# Fitting a helical minibinder to a GNAT acetyltransferase

The starting design is a 65-residue minibinder, two helices joined by a loop, and it has no reliably predicted position on its target, a GNAT family N-acetyltransferase. All the structures and binding outcomes here come from computation, and none has been measured.

Target sequence: MNIRKAKAADIDAIEKIYDDIHTAEEKGEQTTGWIRGVYPVRATAEAGLRRGDLYVMDDGGRLLGSAMINYIQVDVYKDGKWEYEAADDEVCVLHTLVISPCAKGRGCGRAFLKFYEDYALQHGCHELRIDTNERNTVARAMYKKHGYKEIGIVPTVFNGIPNVMLVMLEKRI

Starting binder: MISPSLQRNIRRYIRARQLFFFYLRKFLEMEEDGEYDEEIANFLERLEKQIEELYAKIIKQIREM

Structure prediction before any mutation:
């Protein structure tokens, strides 16, 4: 199991993971608050590839998950009651963490969080900020288990969807 | 001698400038392909402000030495 930068050849597999997540949510098997055709979509991954901030978890050629790791805070973060003051160059953000439903129970989320935290330290960032949909209780529990503190819940328009409630999470390392 | 605080601000300034050039290049490459990434544009604007603030802070610290 190896977390590495995505390549162009990975895009089809990442899109499949997005599709499987959307299917699982439509069946009531998980709650992300995302909508098929809106976010995440193939173009989401393509943009991350072009920015150079898209990562994948590769297990012998099979992709188990994906995320984007960068320094670009979501717009609503300006309204956050963050415990630690930090400038944009000091904050590392994890976006769009997805784990294939077929890889459930293998510690993939934990491995991605460890990689993200190591990445942040290597790049001089000691302030970690993440958000997730308030209804995504699985993600919220995972972040809490790994030391992230929920600092607030704010309403937003997320990818054109009004009244999305985002939980903002913070960890200082 | 350079204080730990001044050393940190210099490293942050250099890093912010490196991030700015990296994302500016990506923004321009995407624009040449007919794509406009508003998130990168907004980030570049925020980085520019941070660079300006860090520079001012560094100069003030040097003058107070």
């Amino acid at each position: 199991m190896n977390i590495r930068k995505a390549k162009a050849a990975d895009i089809d597999a990442i899109e499949k993971i997005y599709d499987d997540i959307h299917t699982a949510e439509e069946k009531g098997e998980q709650t992300t608050g995302w909508i098929r055709g809106v976010y995440p979509v193939r173009a989401t991954a393509e943009a991350g590839l072009r920015r150079g901030d898209l990562y994948v978890m590769d297990d012998g050629g099979r992709l188990l998950g994906s995320a984007m790791i960068n320094y670009i805070q979501v717009d609503v973060y300006k309204d956050g009651k963050w415990e630690y003051e930090a400038a944009d160059d000091e904050v590392c953000v994890l976006h769009t963490l997805v784990i294939s439903p077929c890889a459930k129970g293998r510690g993939c989320g934990r491995a991605f969080l460890k990689f993200y935290e190591d990445y942040a330290l290597q790049h001089g960032c000691h302030e970690l900020r993440i958000d997730t949909n308030e209804r995504n209780t699985v993600a919220r529990a995972m972040y809490k288990k790994h030391g992230y503190k929920e600092i607030g819940i704010v309403p937003t328009v997320f990818n054109g969807i009004p009244n999305v409630m985002l939980v903002m999470l913070e960890k200082r390392i | 001698m350079i204080s730990p605080s001044l050393q940190r601000n210099i490293r942050r300034y250099i890093r912010a400038r490196q991030l700015f050039f990296f994302y500016l290049r990506k923004f321009l490459e995407m624009e040449e392909d007919g794509e406009y990434d508003e998130e990168i544009a907004n980030f570049l604007e925020r980085l520019e402000k941070q660079i300006e603030e860090l520079y001012a802070k560094i100069i003030k610290q040097i003058r107070e030495m």

Each step edits the working design, meaning the best one so far.

## The first helix and the loop

What happens on changing the binder's arginine 12 to glutamine, in the first helix? The variant scores below the start and is dropped. It gives up a positive charge, but neither version docks convincingly, so no contact explains the loss.

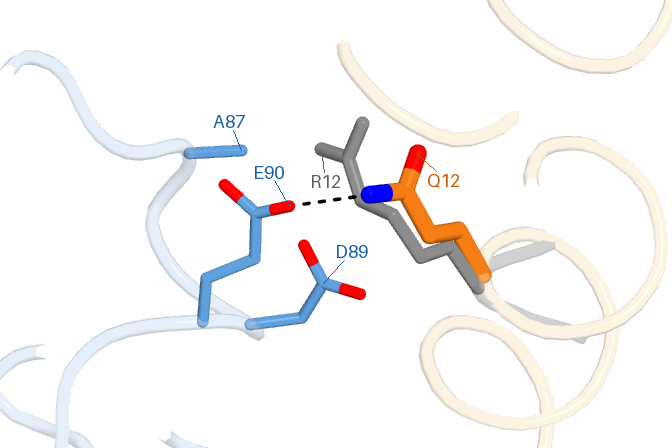
Arginine 12 to glutamine, with the old side chain in gray, the new one in orange and target Ala87, Asp89 and Glu90 in blue. These views use one predicted model apiece and draw its polar contacts as dashes; a bond that most other predictions lack is treated as absent in the text.

What about arginine 12 to threonine? This is also a predicted loss. Threonine is short, branched and less suited to a helix, but with the binder still unplaced, the cause remains open.

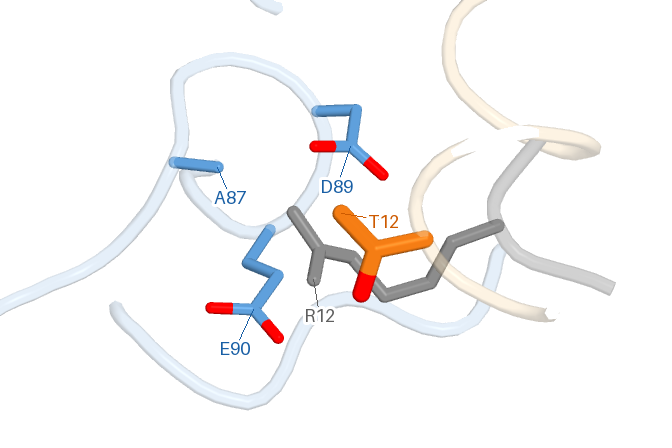
Arginine 12 to threonine, with target Ala87, Asp89 and Glu90.

Does glutamate 35 to glutamine, in the binder's loop, make a difference? It is predicted to be neutral, and the starting design stays. The edit removes a charge while preserving shape, and the binder's placement remains uncertain.

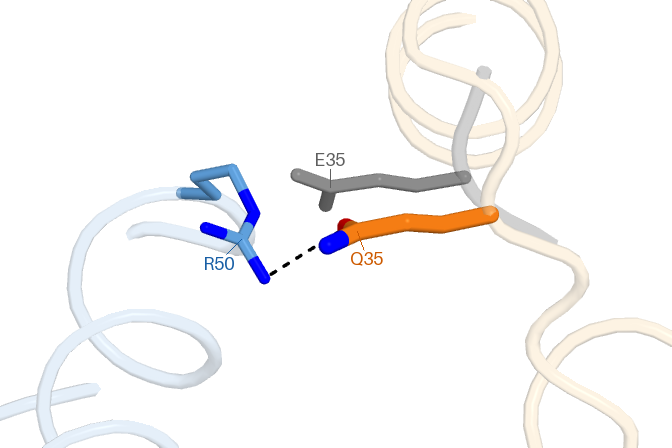
Glutamate 35 to glutamine, with the target's Arg50.

## Along the second helix

How does glutamate 39 to asparagine fare, near the start of the second helix? The variant is predicted to bind better and becomes the working design. The binder now has a defined position, with its Asn39 brushing target Ile72, Gln73, Val74 and Asp75. Such light contact suggests that the benefit may lie in removing a negative charge near that aspartate.

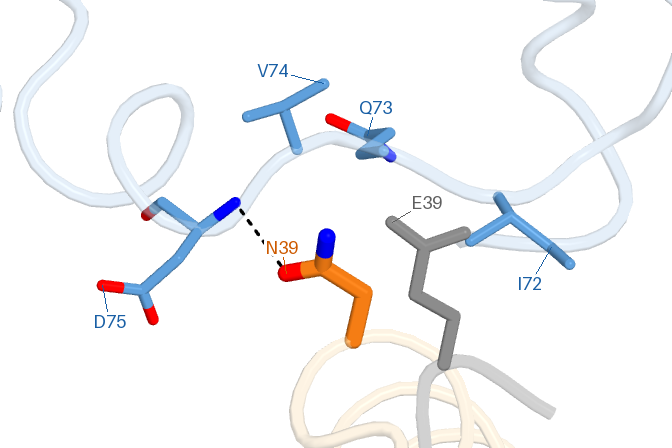
Glutamate 39 to asparagine, with target Ile72, Gln73, Val74 and Asp75.

Further along this helix, what does glutamine 50 to arginine do? It brings a large predicted gain and is kept. The glutamine lies against target Ala87 and Asp89, hydrogen bonding to the latter. Arginine still rests on Ala87 and forms salt bridges, pairings of opposite charges, with target Asp89 and Glu90. Its long, positive side chain seems well matched to these adjacent acids.

Other contacts adjust too. Binder Leu19 and Leu47 settle against target Asp89, and binder Tyr23 against target Tyr71. The binder's Arg12 loses its salt bridge to target Asp89 and its packing against Glu90.

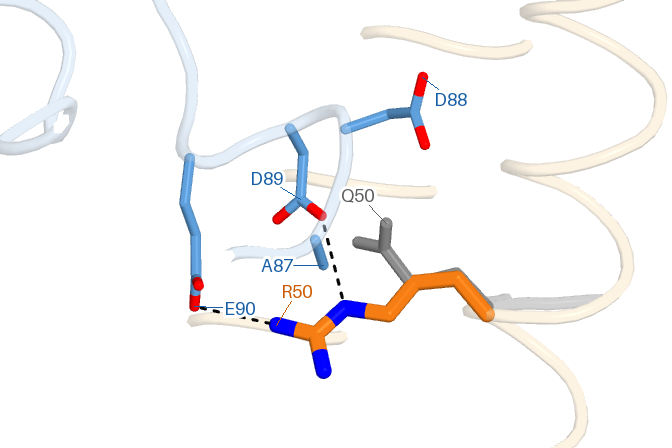
Glutamine 50 to arginine, with target Ala87, Asp88, Asp89 and Glu90.

## Facing the target's acidic stretch

What comes of alanine 16 to proline, in the first helix? It is predicted to be deleterious and is set aside. Proline sits closer against target Asp89 than alanine does, but binder Arg12 loses its salt bridge to target Glu90, while binder Ile40 and Leu47 come away from target Ile72 and Asp89, respectively. Proline lacks the backbone hydrogen that a helix uses for bonding, so distortion is a plausible cause.

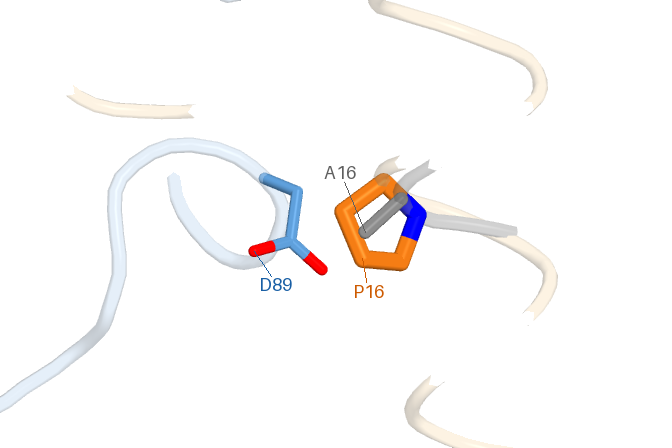
Alanine 16 to proline, with target Asp89.

And next door, arginine 15 to glutamate? This scores far below the working design. The arginine hydrogen bonds to the backbone of target Asp89 and His123, whereas the variant has no dependable placement. Glutamate cannot donate those bonds, and the nearby acids probably repel it.

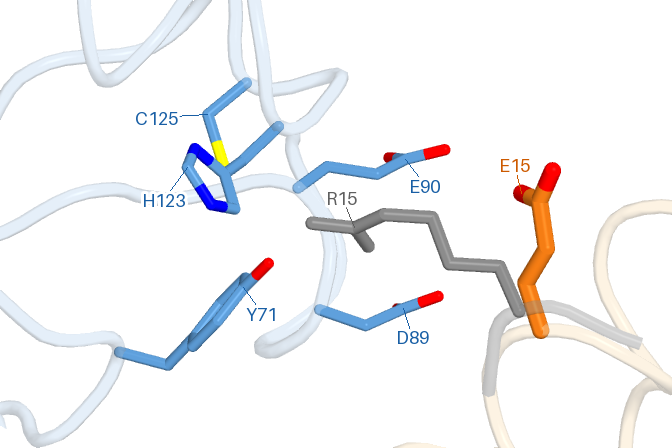
Arginine 15 to glutamate, with target Tyr71, Asp89, Glu90, His123 and Cys125.

What if one step combines arginine 12 to serine, tyrosine 23 to phenylalanine and glutamate 35 to lysine? The predicted loss is large. Beforehand, binder Arg12 pairs with target Glu90, binder Tyr23 leans on target Tyr71 and Ile72, and binder Glu35 grazes the target's Arg50. Afterward, no clear arrangement emerges. The missing salt bridge, the missing hydroxyl and the reversed loop charge could each contribute.

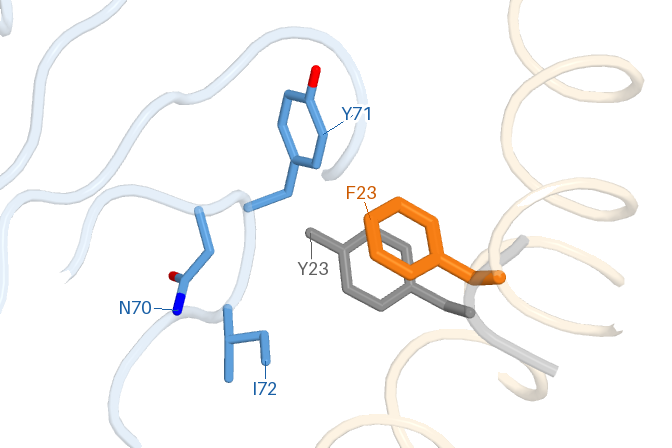
Tyrosine 23 to phenylalanine, with target Asn70, Tyr71 and Ile72.

How about arginine 15 to glutamine, tyrosine 23 to arginine and leucine 47 to asparagine together? This variant is predicted to bind far worse and cannot be placed reliably. The edits replace the binder residues that bond to the target's backbone, cover its Tyr71 and Ile72, and rest on its Asp89, so no single one can take the blame.

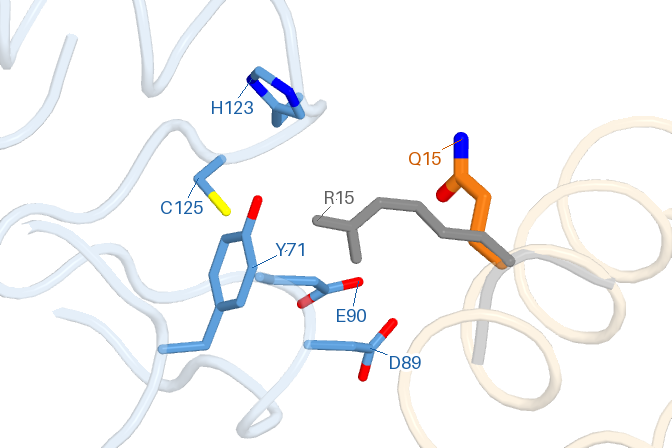
Arginine 15 to glutamine, overlaid on the earlier design's pose, with target Tyr71, Asp89, Glu90, His123 and Cys125.

What follows from changing the binder's arginine 50 to methionine? Predicted binding falls sharply, leaving the working design unchanged. Methionine is long and flexible but cannot form salt bridges with target Asp89 and Glu90. The binder loses its defined position, suggesting that length alone is not enough here.

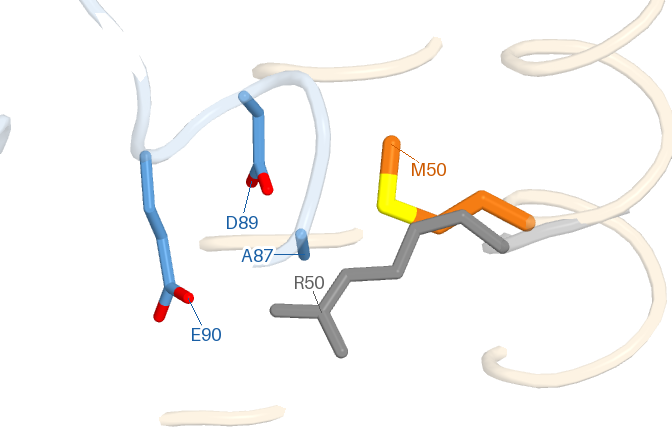
Arginine 50 to methionine, with target Ala87, Asp89 and Glu90.

## Around target Tyr71 and the neighboring acids

What is the effect of phenylalanine 43 to lysine, in the second helix? It scores above the working design and is carried forward. The phenylalanine nestles against target Tyr71, Ile72 and Asp88, while lysine only skims target Gln73.

The binder also shifts. Its Arg15 now meets target Tyr71, its Phe22 meets target Ile72, and its Leu19 moves from target Asp89 to Asp88. Binder Tyr23 leaves target Tyr71 and Ile72. The gain may reflect this new seating, or extra positive charge near an acidic surface, more than any direct lysine contact.

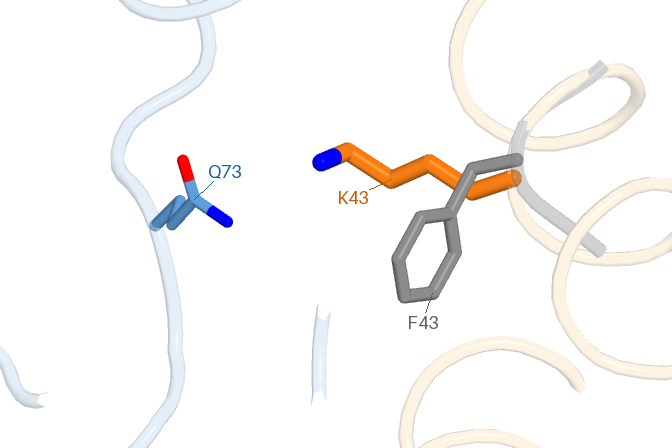
Phenylalanine 43 to lysine, with the old binder overlaid on the new pose and target Gln73 shown.

Where do arginine 12 to asparagine, arginine 15 to tryptophan and asparagine 39 to tyrosine lead? Together they give a large predicted loss. In the working design, binder Arg12 pairs with target Glu90 and bonds to the backbone of target Gly124, binder Arg15 makes its backbone bonds, and binder Asn39 touches target Lys78. The variant has no settled position. Lost charge and added bulk are both possible reasons.

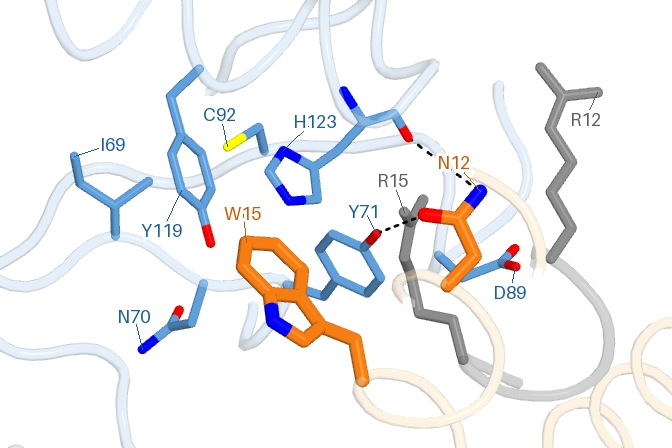
Arginine 15 to tryptophan and arginine 12 to asparagine, with target residues including Tyr71, Asp89, Tyr119 and His123.

How does the binder respond to arginine 50 to tyrosine? It scores far below the working design. A neutral ring cannot reproduce the salt bridges to target Asp89 and Glu90, and the docking becomes uncertain. With glutamine and methionine also trailing arginine, positive charge looks important here.

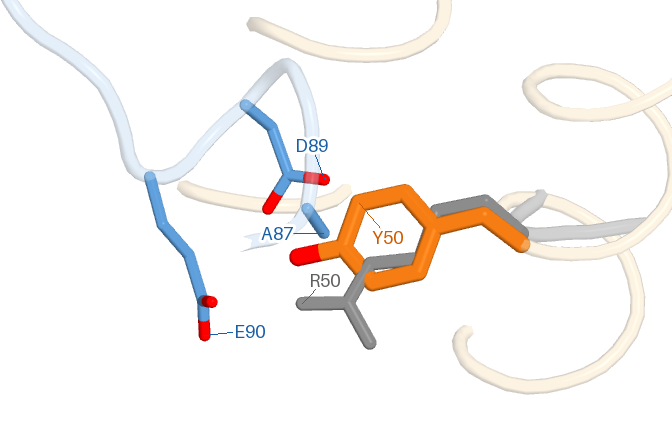
Arginine 50 to tyrosine, overlaid on the earlier design's pose, with target Ala87, Asp89 and Glu90.

Back in the first helix, what about leucine 19 to aspartate? It is predicted to be strongly deleterious. The leucine fits against target Tyr71 and Asp88, and the variant finds no convincing fit. Aspartate offers less nonpolar surface and would put one acid beside another, both likely penalties.

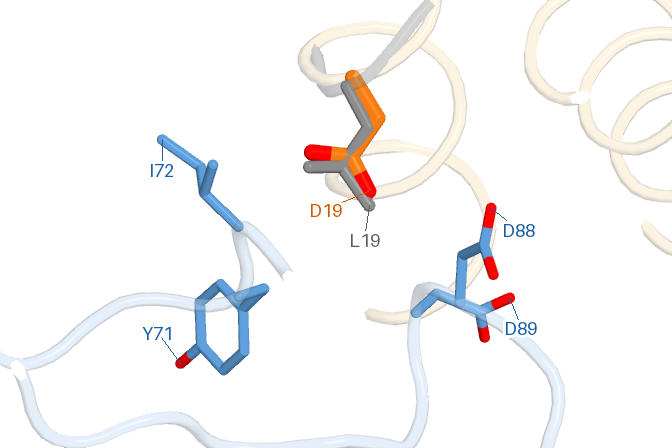
Leucine 19 to aspartate, overlaid on the earlier design's pose, with target Tyr71, Ile72, Asp88 and Asp89.

What does arginine 15 to leucine change? The variant is predicted to bind worse and is not kept. Leucine preserves the packing against target Tyr71 and Asp89, and binder Leu19 gains contact with that aspartate. However, the hydrogen bonds to the backbone of target Asp89 and His123 disappear, suggesting that arginine's charged tip supplies something packing cannot.

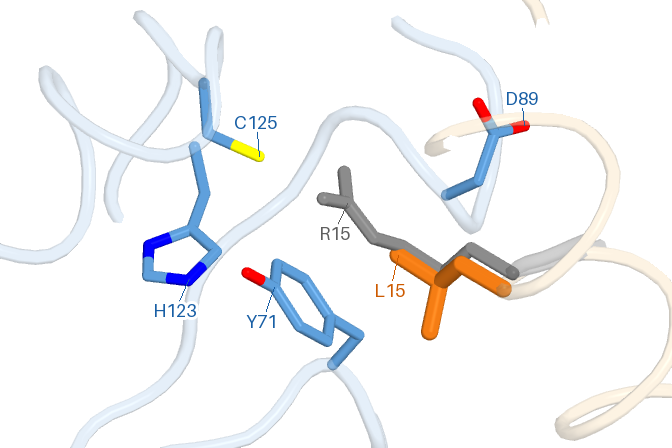
Arginine 15 to leucine, with target Tyr71, Asp89, His123 and Cys125.

And leucine 19 to glycine? The result is a large predicted loss. No side chain remains to meet target Tyr71 and Asp88, and the binder's position is unresolved. Glycine may also loosen the helix, but together with the aspartate result, this points to a need for nonpolar bulk.

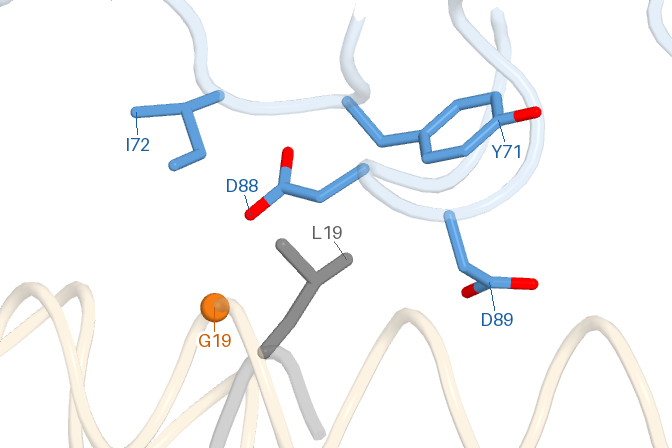
Leucine 19 to glycine, overlaid on the earlier design's pose, with target Tyr71, Ile72, Asp88 and Asp89.

What happens with arginine 12 to phenylalanine, phenylalanine 22 to tyrosine and leucine 47 to isoleucine? The combination is predicted to be beneficial and becomes the working design. Binder Phe12 lies against target Glu90 and Gly124, without arginine's salt bridge or backbone bond. Binder Tyr22 and Ile47 retain their predecessors' contacts with target Ile72 and Asp88, respectively.

Meanwhile, binder Arg11 gains a hydrogen bond to the backbone of target Gln122, and binder Leu19 adds packing against target Asp89. These contacts may outweigh those lost, though the gain cannot be assigned to one edit.

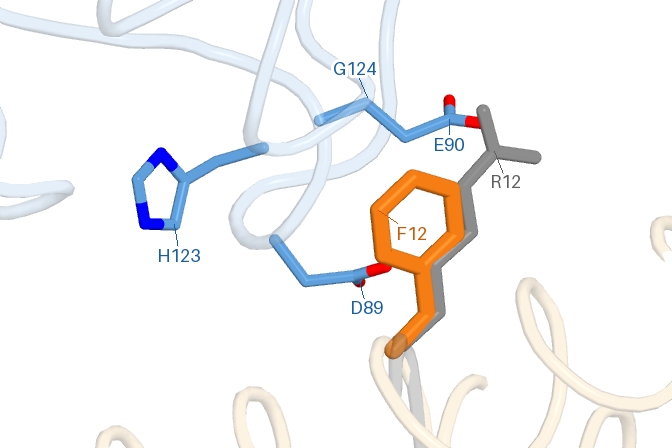
Arginine 12 to phenylalanine, with target Asp89, Glu90, His123 and Gly124.

## The whole interface

This last working design is the best overall and is predicted to bind far better than the start. It carries Phe12, Tyr22, Asn39, Lys43, Ile47 and Arg50 as its changes.

Final binder: MISPSLQRNIRFYIRARQLFFYYLRKFLEMEEDGEYDENIANKLERIEKRIEELYAKIIKQIREM

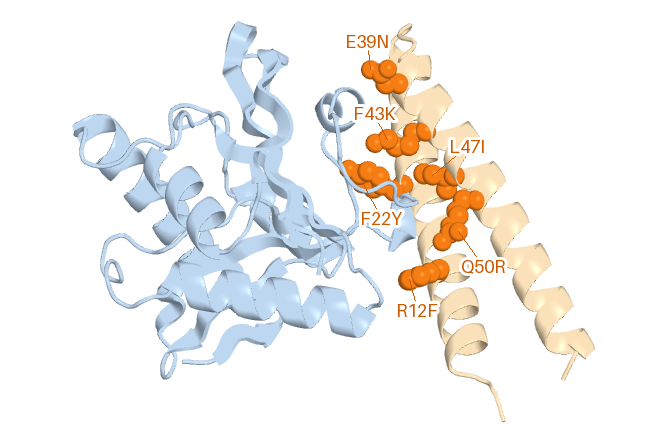
The final complex, with the target in pale blue, the binder in pale orange and side chains that differ from the start as orange spheres.

The predictions favor a binder that presents arginines to the target's acidic Asp88, Asp89 and Glu90. The clearest cases are binder Arg50, which pairs with the last two, and binder Arg15, which hydrogen bonds to target Tyr71 and the backbone of Asp89 and His123. Binder Arg46 also pairs with target Asp88, and binder Arg11 reaches target Gln122 and His123, although neither is tested by an edit.

They also favor a nonpolar side chain such as leucine at binder position 19, beside target Tyr71, along with asparagine over glutamate at 39 and lysine over phenylalanine at 43. The binder's Phe12, Tyr22 and Ile47 supply further packing but are supported only as a set. The edits to avoid, on these predictions, are replacing the binder's Arg15 or Arg50, putting an acid at 15 or 19, stripping away the side chain at 19, and interrupting the first helix with proline at 16.